The target was an SsgA family sporulation/cell division regulator from Actinomycetes.

Target sequence: MSHEEEFGFAFEERYRPLLAVLGVRPSTCRLTLTDEVLRVRFGPWLVLSPRHNVTGAEPSGPFSPLKAIGVHVSLADGGLTFGSSTTQGVCICFRRSVSGSEPLGLLRHPALTVTVEDPARLIALLTSESRPACP

Starting nanobody, numbered sequentially rather than by an antibody scheme: QVQLVESGGGLVQAGDSLRLSCAASGRTSDLIAMGWFRQAPGKERERVASITVEGGITDYADSVKGRFTISRDNAKRTLYLQMNTLKPEDTAVYYCAALDIYFRDYWGQGTQVTVSS

The predicted pose of the binder on its target:
């Protein structure tokens, strides 16, 4: 039987109007973690990964709003950010890169940063299996 | 607009190699990623390989990893797929695809690859 853990996203009030234009609201953002699957919904964006594909998780932040609020792709290393606040987040690393920033899956991401509520709990859950840390 | 034209498909025997080309024309300066998809009869279209325009970051479907190589010649605006150790299950129509900075997608007409045993 799978255990299910659920995380909402932490929203800074001053960015809610901008995020709402993107369809990103507290009610449309959720990270779900089971024994088998990591599912991250951020408005109309969705990242799915097998749980065993996660190699690590580390605290991240603070962030520049220009680099974090909304959906951002680092073209240097392919990192993807789903950001609803600038203060803190979790960088999740993957063995096999994930898609989810666009419908074709042509952009692949070795890491996903999420500004979830309770980042310490998420990190503890994702690092309970010893693995190499994010690069 | 961006136009994509594939070439290099054909009929080969299992174990052979084949190189596909995709020539891109038009407003290619806005492209951020390109890739190859394939569709066998009666199957869903699947991504085979992708490459980012900046950084050249590649990714491959598990079924082709180690056998296929995607590459891009920026000067010629040409995308390549080197297909080695071909298998009958690689038989499909192969499509070149591209994504621009506005997340618009562009597709070629497809080129048939047939691998006989």
């Amino acid at each position: 039987m799978s255990h299910e853990e659920e995380f909402g996203f932490a929203f800074e009030e001053r960015y809610r109007p901008l995020l709402a234009v993107l369809g990103v609201r507290p009610s449309t953002c959720r990270l779900t973690l089971t024994d088998e699957v990591l599912r991250v919904r951020f408005g109309p964006w969705l990242v799915l990964s097998p749980r065993h594909n996660v190699t690590g998780a580390e605290p991240s932040g603070p962030f520049s709003p220009l680099k974090a609020i909304g959906v951002h792709v680092s073209l240097a290393d392919g990192g993807l950010t789903f950001g609803s606040s600038t203060t803190q987040g979790v960088c999740i690393c993957f063995r096999r890169s994930v898609s989810g920033s666009e419908p074709l899956g042509l952009l692949r991401h070795p890491a996903l940063t999420v500004t979830v509520e309770d980042p310490a709990r998420l990190i503890a859950l994702l690092t309970s299996e010893s693995r190499p840390a994010c690069p | 607009q961006v136009q994509l034209v594939e070439s290099g498909g054909g009929l080969v025997q299992a174990g052979d190699s084949l190189r596909l080309s995709c020539a891109a024309s038009g407003r290619t300066s806005d492209l951020i990623a390109m890739g190859w998809f394939r569709q066998a009869p009666g199957k869903e279209r699947e991504r085979v390989a992708s490459i980012t325009v900046e950084g050249g970051i590649t990714d491959y479907a598990d079924s082709v990893k180690g056998r296929f190589t995607i590459s891009r010649d920026n000067a010629k605006r040409t995308l390549y797929l080197q297909m080695n150790t071909l298998k009958p299950e690689d038989t499909a129509v192969y499509y070149c695809a591209a994504l621009d900075i506005y997340f618009r997608d562009y597709w070629g007409q497809g080129t048939q690859v047939t691998v006989s045993s």

All structures and outcomes described here were predicted by computation, and none was measured experimentally.

## Variant 1: G35N+S50K+F103G

The binder's Gly35 (CDR1) grazed target Leu106, while Ser50 (CDR2) lay against that leucine and hydrogen-bonded to its backbone. Phe103 (CDR3) contacted target Glu102. The variant underperformed the starting sequence by a wide margin in silico, and no reliable binding arrangement emerged. Larger polar groups may have suited Leu106 poorly, though losing the phenylalanine ring could also have mattered.

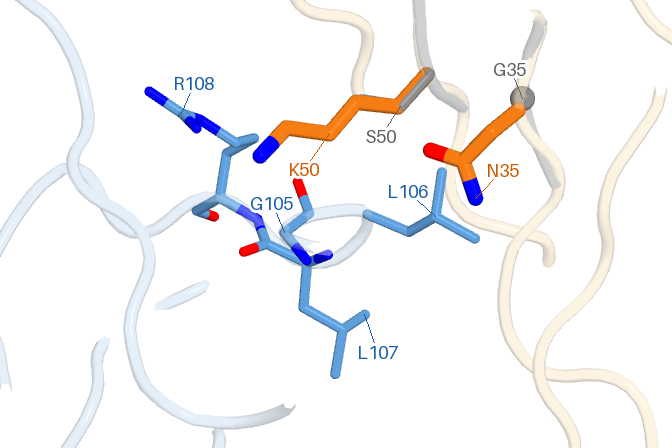
S50K and G35N laid onto the parent's pose near target Leu106 and Arg108, with old side chains gray, new ones orange and target residues blue. Only one of the repeated predictions is pictured each time, with dashes for its possible hydrogen bonds; the description keeps to bonds found in a majority of the models.

## Variant 2: G35A+A98P+L99F

Gly35 and CDR3's Ala98 lightly touched target Leu106, and the binder's Leu99 rested against target Glu102 and Leu107. The calculation strongly disfavored these substitutions and could not place the binder with confidence. Added bulk or a proline-constrained CDR3 might have disturbed the fit around the target's leucines.

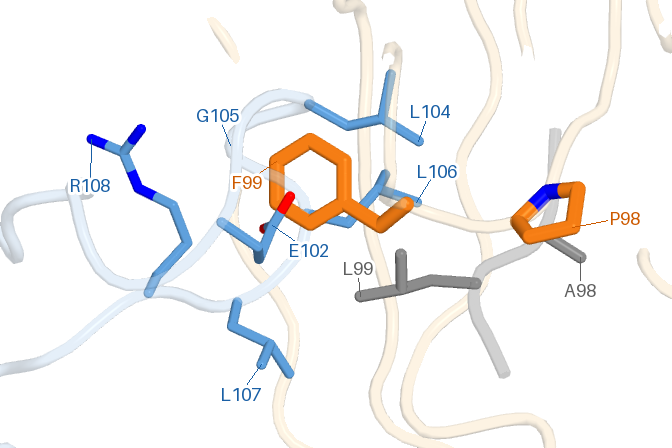
L99F and A98P laid onto the parent's pose near target Glu102, Leu106 and Leu107.

## Variant 3: S50D+F103Y+D105I

Ser50 engaged target Leu106, while CDR3's Phe103 and Asp105 met target Glu102 and Leu104, respectively. This combination was expected to reduce affinity sharply, and its binding mode was uncertain. Burying an aspartate beside Leu106 was one plausible cost, since a charge there would have to shed water.

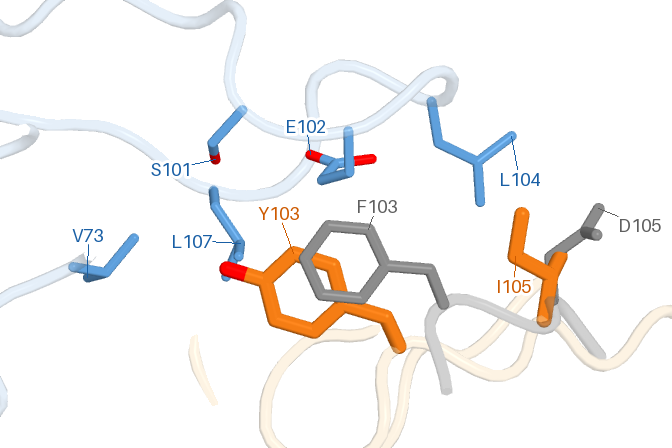
F103Y and D105I near target Glu102, Leu104 and Leu107.

## Variant 4: S50T

Ser50 offered target Leu106 both close contact and a backbone hydrogen bond. Threonine outperformed it in silico, and this variant became the parent sequence.

Thr50 kept the contact but not the hydrogen bond, and the binder's Asp59 lost its bond to target Ser97. Meanwhile, binder residues Ile32 and Ile101 reached target Leu75. The extra methyl group probably suited the nonpolar surroundings, with better packing outweighing the lost bonds.

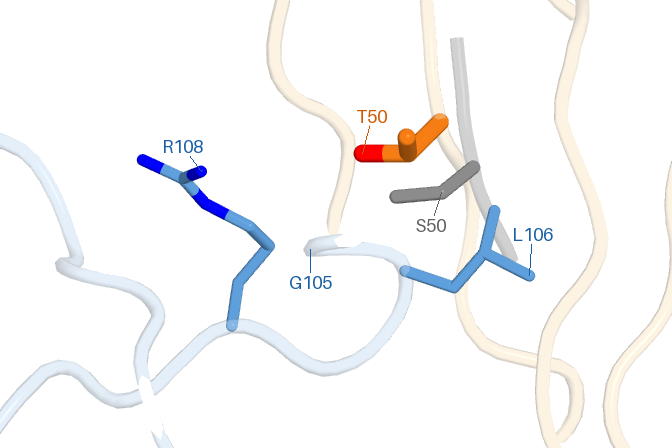
S50T near target Gly105, Leu106 and Arg108.

## Variant 5: T52W+D59E+L99E

In CDR2, Thr52 brushed target Leu106, and Asp59 formed salt bridges with target Arg96 and Arg108. Leu99 lay against target Glu102 and Leu107. The set was expected to hurt badly, and the model found no dependable complex. Glutamate at 99 would have replaced a hydrophobic contact with a charge near another glutamate, one possible cause among three.

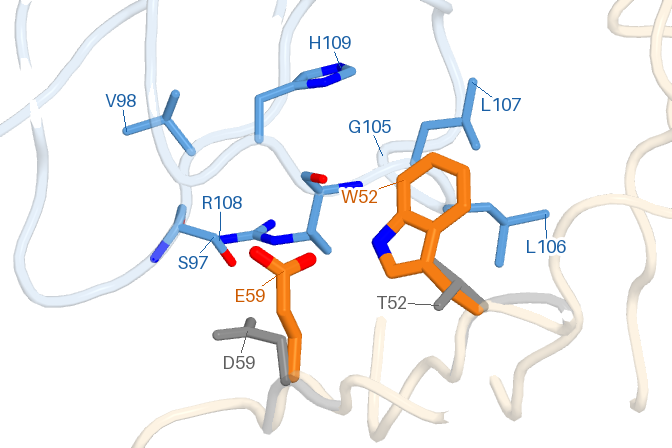
D59E and T52W laid onto the parent's pose near target Ser97, Leu106 and Arg108.

## Variant 6: I32G+I57H+D59A

Ile32 (CDR1) touched target Leu75 and Leu107, Ile57 (CDR2) skimmed target Asp77 and Arg108, and Asp59 paired with both target arginines. The variant fell far short of the parent sequence in silico, with no settled placement. Removing a hydrophobic side chain and a bridging charge together probably left too little to hold the interface.

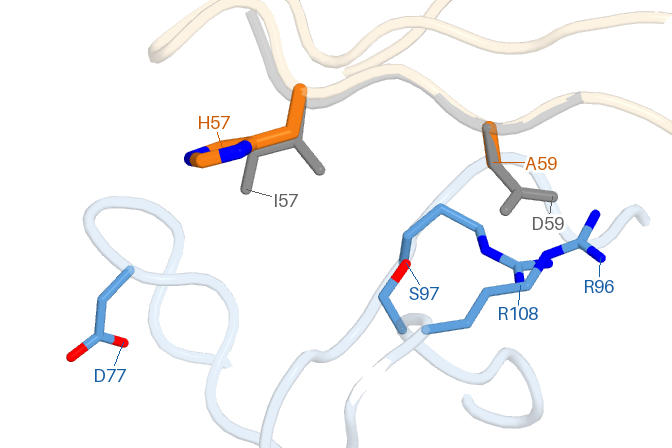
I57H and D59A laid onto the parent's pose near target Asp77, Arg96 and Arg108.

## Variant 7: G35E

Gly35 made only marginal contact with target Leu106. The calculation disfavored glutamate here. The binder adopted a different pose, in which Glu35 formed a salt bridge with target Arg14. The original arrangement apparently could not accommodate a long, charged side chain beside Leu106, and the new ion pair did not compensate.

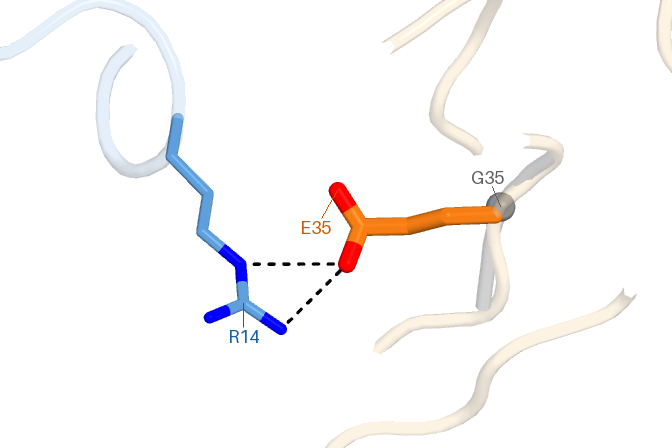
G35E near target Arg14, with the old binder laid onto the new pose.

## Variant 8: G35A+I101F+D105K

Gly35 bordered target Leu106, while CDR3's Ile101 and Asp105 contacted target Leu75 and Leu104. A large drop in affinity was predicted, and the complex could not be modelled reliably. Every replacement of Gly35 so far had fared poorly, suggesting limited room there, although alanine was never tried alone.

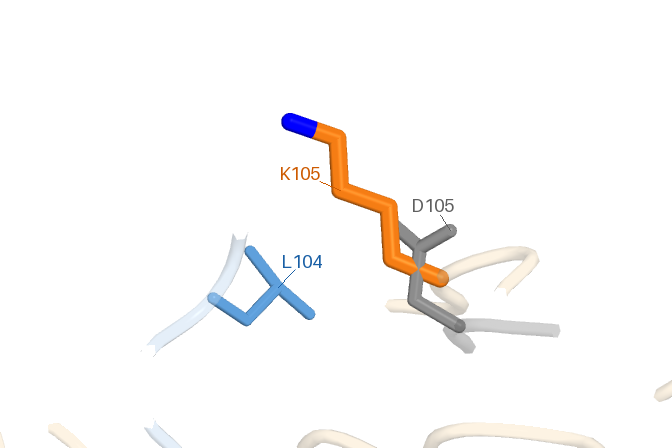
D105K near target Leu104.

## Variant 9: I32L+E54Y+F103L

Ile32 contacted target Leu75 and Leu107, Glu54 (CDR2) grazed target Leu75 and Ala76, and Phe103 now met target Glu102 and Leu107. These substitutions were expected to enhance affinity greatly, and all three entered the parent sequence.

Tyr54 spread across target Val73, Leu75, Gly78 and Leu107 and hydrogen-bonded to the Arg108 backbone. Leu32 kept only the Leu107 contact, Leu103 just brushed that residue, and Ile101 drew back from Leu75. Binder framework residue Arg47 gained a hydrogen bond to the target's Leu104 backbone and contact with Gly105, while Thr52 met target Arg108. Replacing a carboxylate with an aromatic ring on a hydrophobic patch was an appealing explanation, but no variant isolated it.

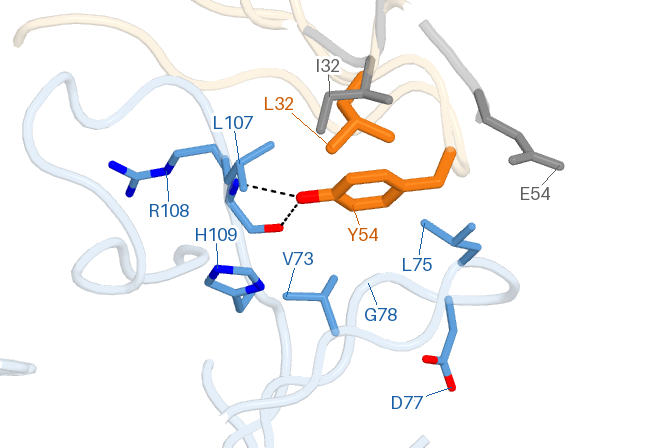
E54Y and I32L near target Val73, Leu75, Leu107 and Arg108.

## Variant 10: A33V+T52K+D59Q

Ala33 (CDR1) sat against target Leu106, Thr52 touched target Arg108, and Asp59 bridged Arg96 and Arg108. The calculation heavily disfavored the variant and left its orientation unresolved. Adding a positive charge while removing a negative one near the target's arginines was probably unfavorable, and valine may have crowded Leu106.

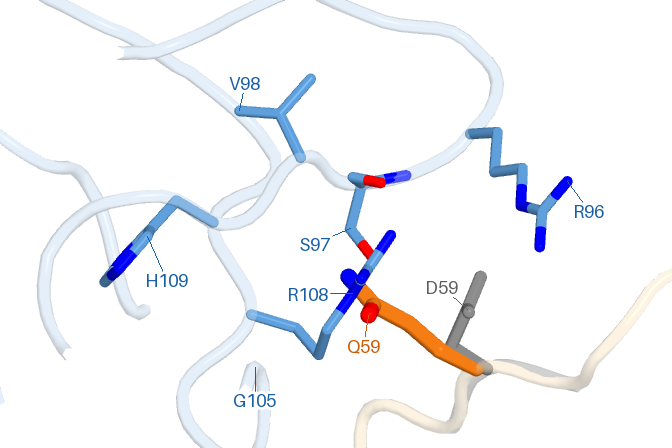
D59Q laid onto the parent's pose near target Arg96, Ser97 and Arg108.

## Variant 11: L31I+L32I+G55S

Leu31 (CDR1) and Gly55 (CDR2) had no persistent target contacts, and Leu32 touched target Leu107. The combination was expected to help and became the parent sequence, returning position 32 to isoleucine.

Ile32 again reached both Leu75 and Leu107, Ser55 contacted target Asp77, and Ile57 settled against target Arg108. Ile31 remained away from the target. Thr52 loosened from Arg108, and Tyr54 gave up Gly78 and Leu107 while keeping Leu75. Isoleucine's branching may have fitted the leucine pair better, and a small polar serine plausibly suited Asp77, but their contributions could not be separated.

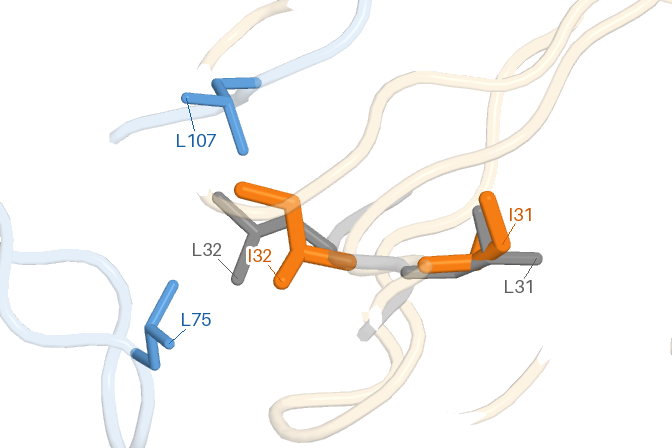
L32I and L31I near target Leu75 and Leu107.

## Variant 12: Y54F+D59F+A98K

Tyr54 rested on target Leu75, Asp59 paired with target Arg96 and Arg108, and Ala98 skimmed target Leu106. The variant underperformed severely in silico.

Phe54 covered Val73, Leu75 and Leu107, and Lys98 still only grazed Leu106. Phe59 touched Arg108 but could form neither salt bridge, and the binder's Ile32, Ser55 and Ile57 each lost a contact. New contacts from Ala33 and Thr52 did not compensate. The missing ion pairs were a likely cost, as was a lysine near nonpolar Leu106.

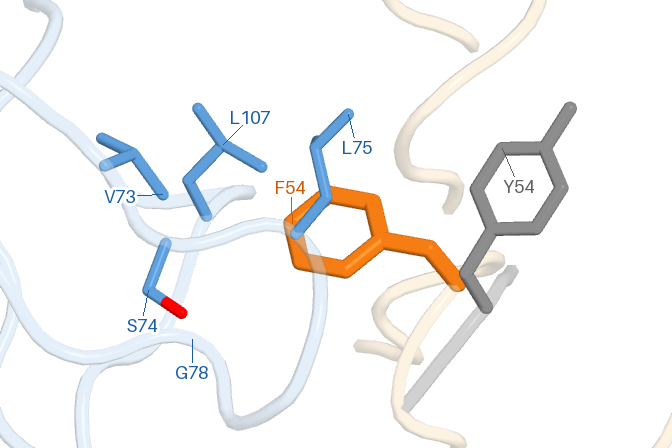
Y54F near target Val73, Leu75 and Leu107.

## Variant 13: I32T+G35R+Y54H

Ile32 contacted target Leu75 and Leu107, Tyr54 shared Leu75, and Gly35 bordered target Leu106. Predicted affinity fell steeply, and no trustworthy complex was obtained. All three substitutions brought polar or charged groups toward leucines, which probably undermined the hydrophobic fit.

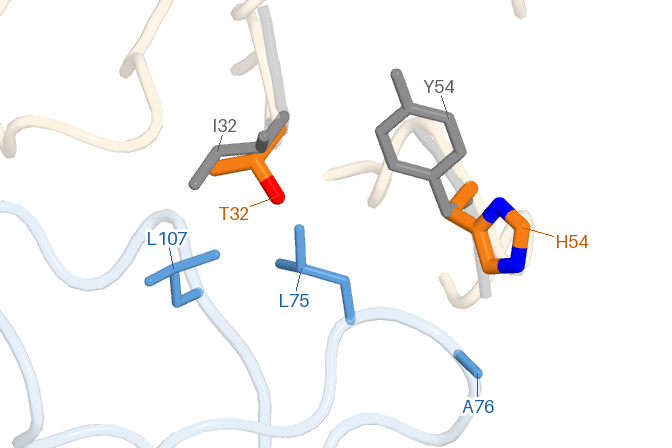
I32T and Y54H laid onto the parent's pose near target Leu75, Ala76 and Leu107.

## Variant 14: T52G

Thr52 made only glancing contacts with target Leu106, Leu107 and Arg108. Glycine performed about equally in silico, and the parent sequence was retained. Gly52 had no lasting contact, while the binder's Ile57 lost target Arg108 and Leu99 lost target Leu106. The threonine side chain apparently contributed little.

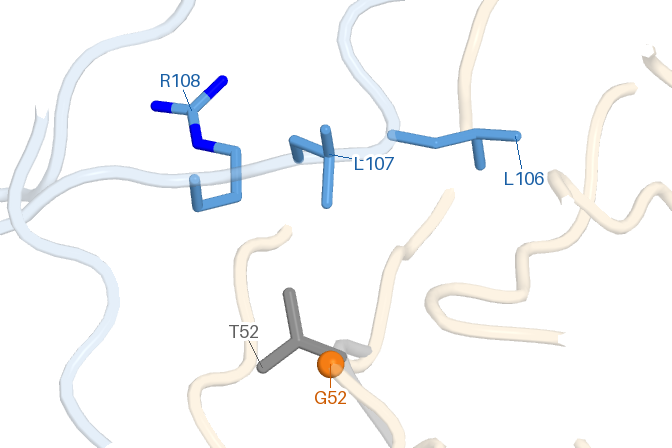
T52G near target Leu106, Leu107 and Arg108.

## Variant 15: T50S+T52Y+D105L

Thr50 lay against target Leu106, Thr52 skirted target residues 106 to 108, and Asp105 touched target Leu104. The calculation strongly disfavored this set.

Tyr52 reached Leu75, Gly78 and Leu107 and hydrogen-bonded to the Arg108 backbone, while Leu105 kept the Leu104 contact. However, Ser50 only brushed Leu106 and Arg108, and Ile32 lost Leu107. The binder's Arg47 left Leu104 and Gly105 to lie against the like-charged Arg108. Reversing S50T probably cost something, and the new ring may have displaced useful contacts.

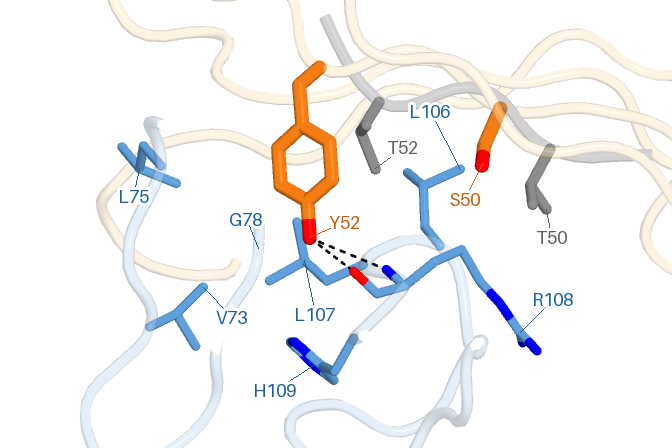
T52Y and T50S near target Leu75, Leu106, Leu107 and Arg108.

## Variant 16: Y54V+I57M+D59E

Tyr54 contacted target Leu75, Ile57 met target Arg108 and Pro110, and Asp59 bridged Arg96 and Arg108. These substitutions were expected to reduce affinity greatly.

Val54 made no stable contact, Met57 merely grazed target Asp77, and Ser55 lost that aspartate. Glu59 hydrogen-bonded to target Ser97 and touched Arg108, but formed neither salt bridge despite keeping the charge. Side-chain reach therefore seemed important, with valine too short and glutamate perhaps too long.

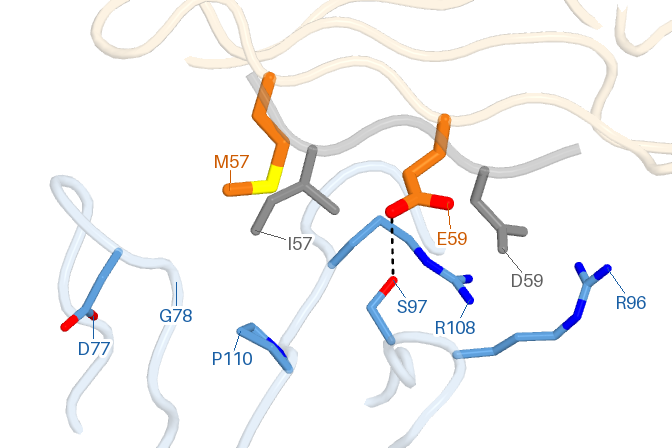
D59E and I57M near target Asp77, Arg96, Arg108 and Pro110.

## Variant 17: T50F+S55I+I101T

Thr50 touched target Leu106, Ser55 met target Asp77, and Ile101 brushed target Leu75. The variant was expected to hurt considerably, and its binding geometry remained uncertain. Phenylalanine may have been too large beside Leu106, and isoleucine a poor neighbor for Asp77.

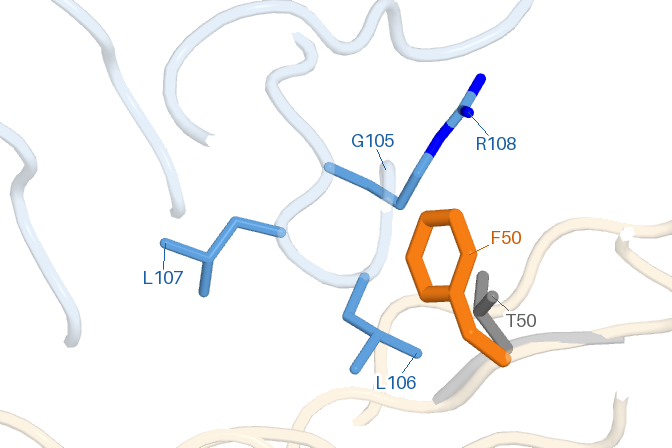
T50F laid onto the parent's pose near target Gly105, Leu106 and Arg108.

## What the predictions favored

Variant 11 was the best design overall. It carried L31I+S50T+E54Y+G55S+F103L, far outperformed the start in silico and had a confidently predicted interface.

Final sequence: QVQLVESGGGLVQAGDSLRLSCAASGRTSDIIAMGWFRQAPGKERERVATITVYSGITDYADSVKGRFTISRDNAKRTLYLQMNTLKPEDTAVYYCAALDIYLRDYWGQGTQVTVSS

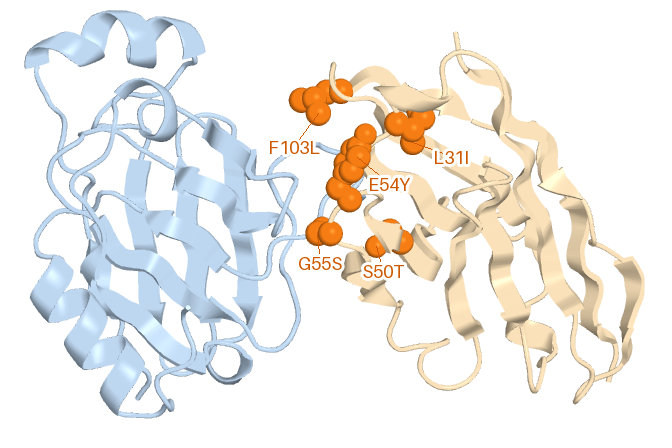
The final complex, with the target pale blue, the binder pale orange and side chains that differ from the start shown as orange spheres.

The predictions favored a close, largely hydrophobic fit around the target's loop leucines. Leu106 was surrounded by the binder's Ala33, Phe37, Thr50 and Leu99, and threonine at 50 was the only improvement isolated by a single substitution. Target Leu75 and Leu107 suited a branched aliphatic residue at binder position 32, with an aromatic Tyr54 on Leu75 and Leu99 on Leu107. Target Leu104 lay against the binder's Asp105 and Trp107, and its backbone hydrogen-bonded to Arg47.

On the polar side, the calculation favored a short acidic side chain at binder position 59, bridging target Arg96 and Arg108. The binder's Asp62 and the Tyr60 backbone also engaged Arg96, Ile57 covered target Arg108 and Pro110, and a small polar Ser55 met target Asp77.

The predictions argued against replacing Gly35, placing charged or bulky residues at 50, making 32 or 99 polar, or giving up Asp59, even for glutamate. Position 52 tolerated glycine, whereas every variant that enlarged it fared much worse. Apart from G35E, these warnings came from combined substitutions, so the case against any one residue remained an inference.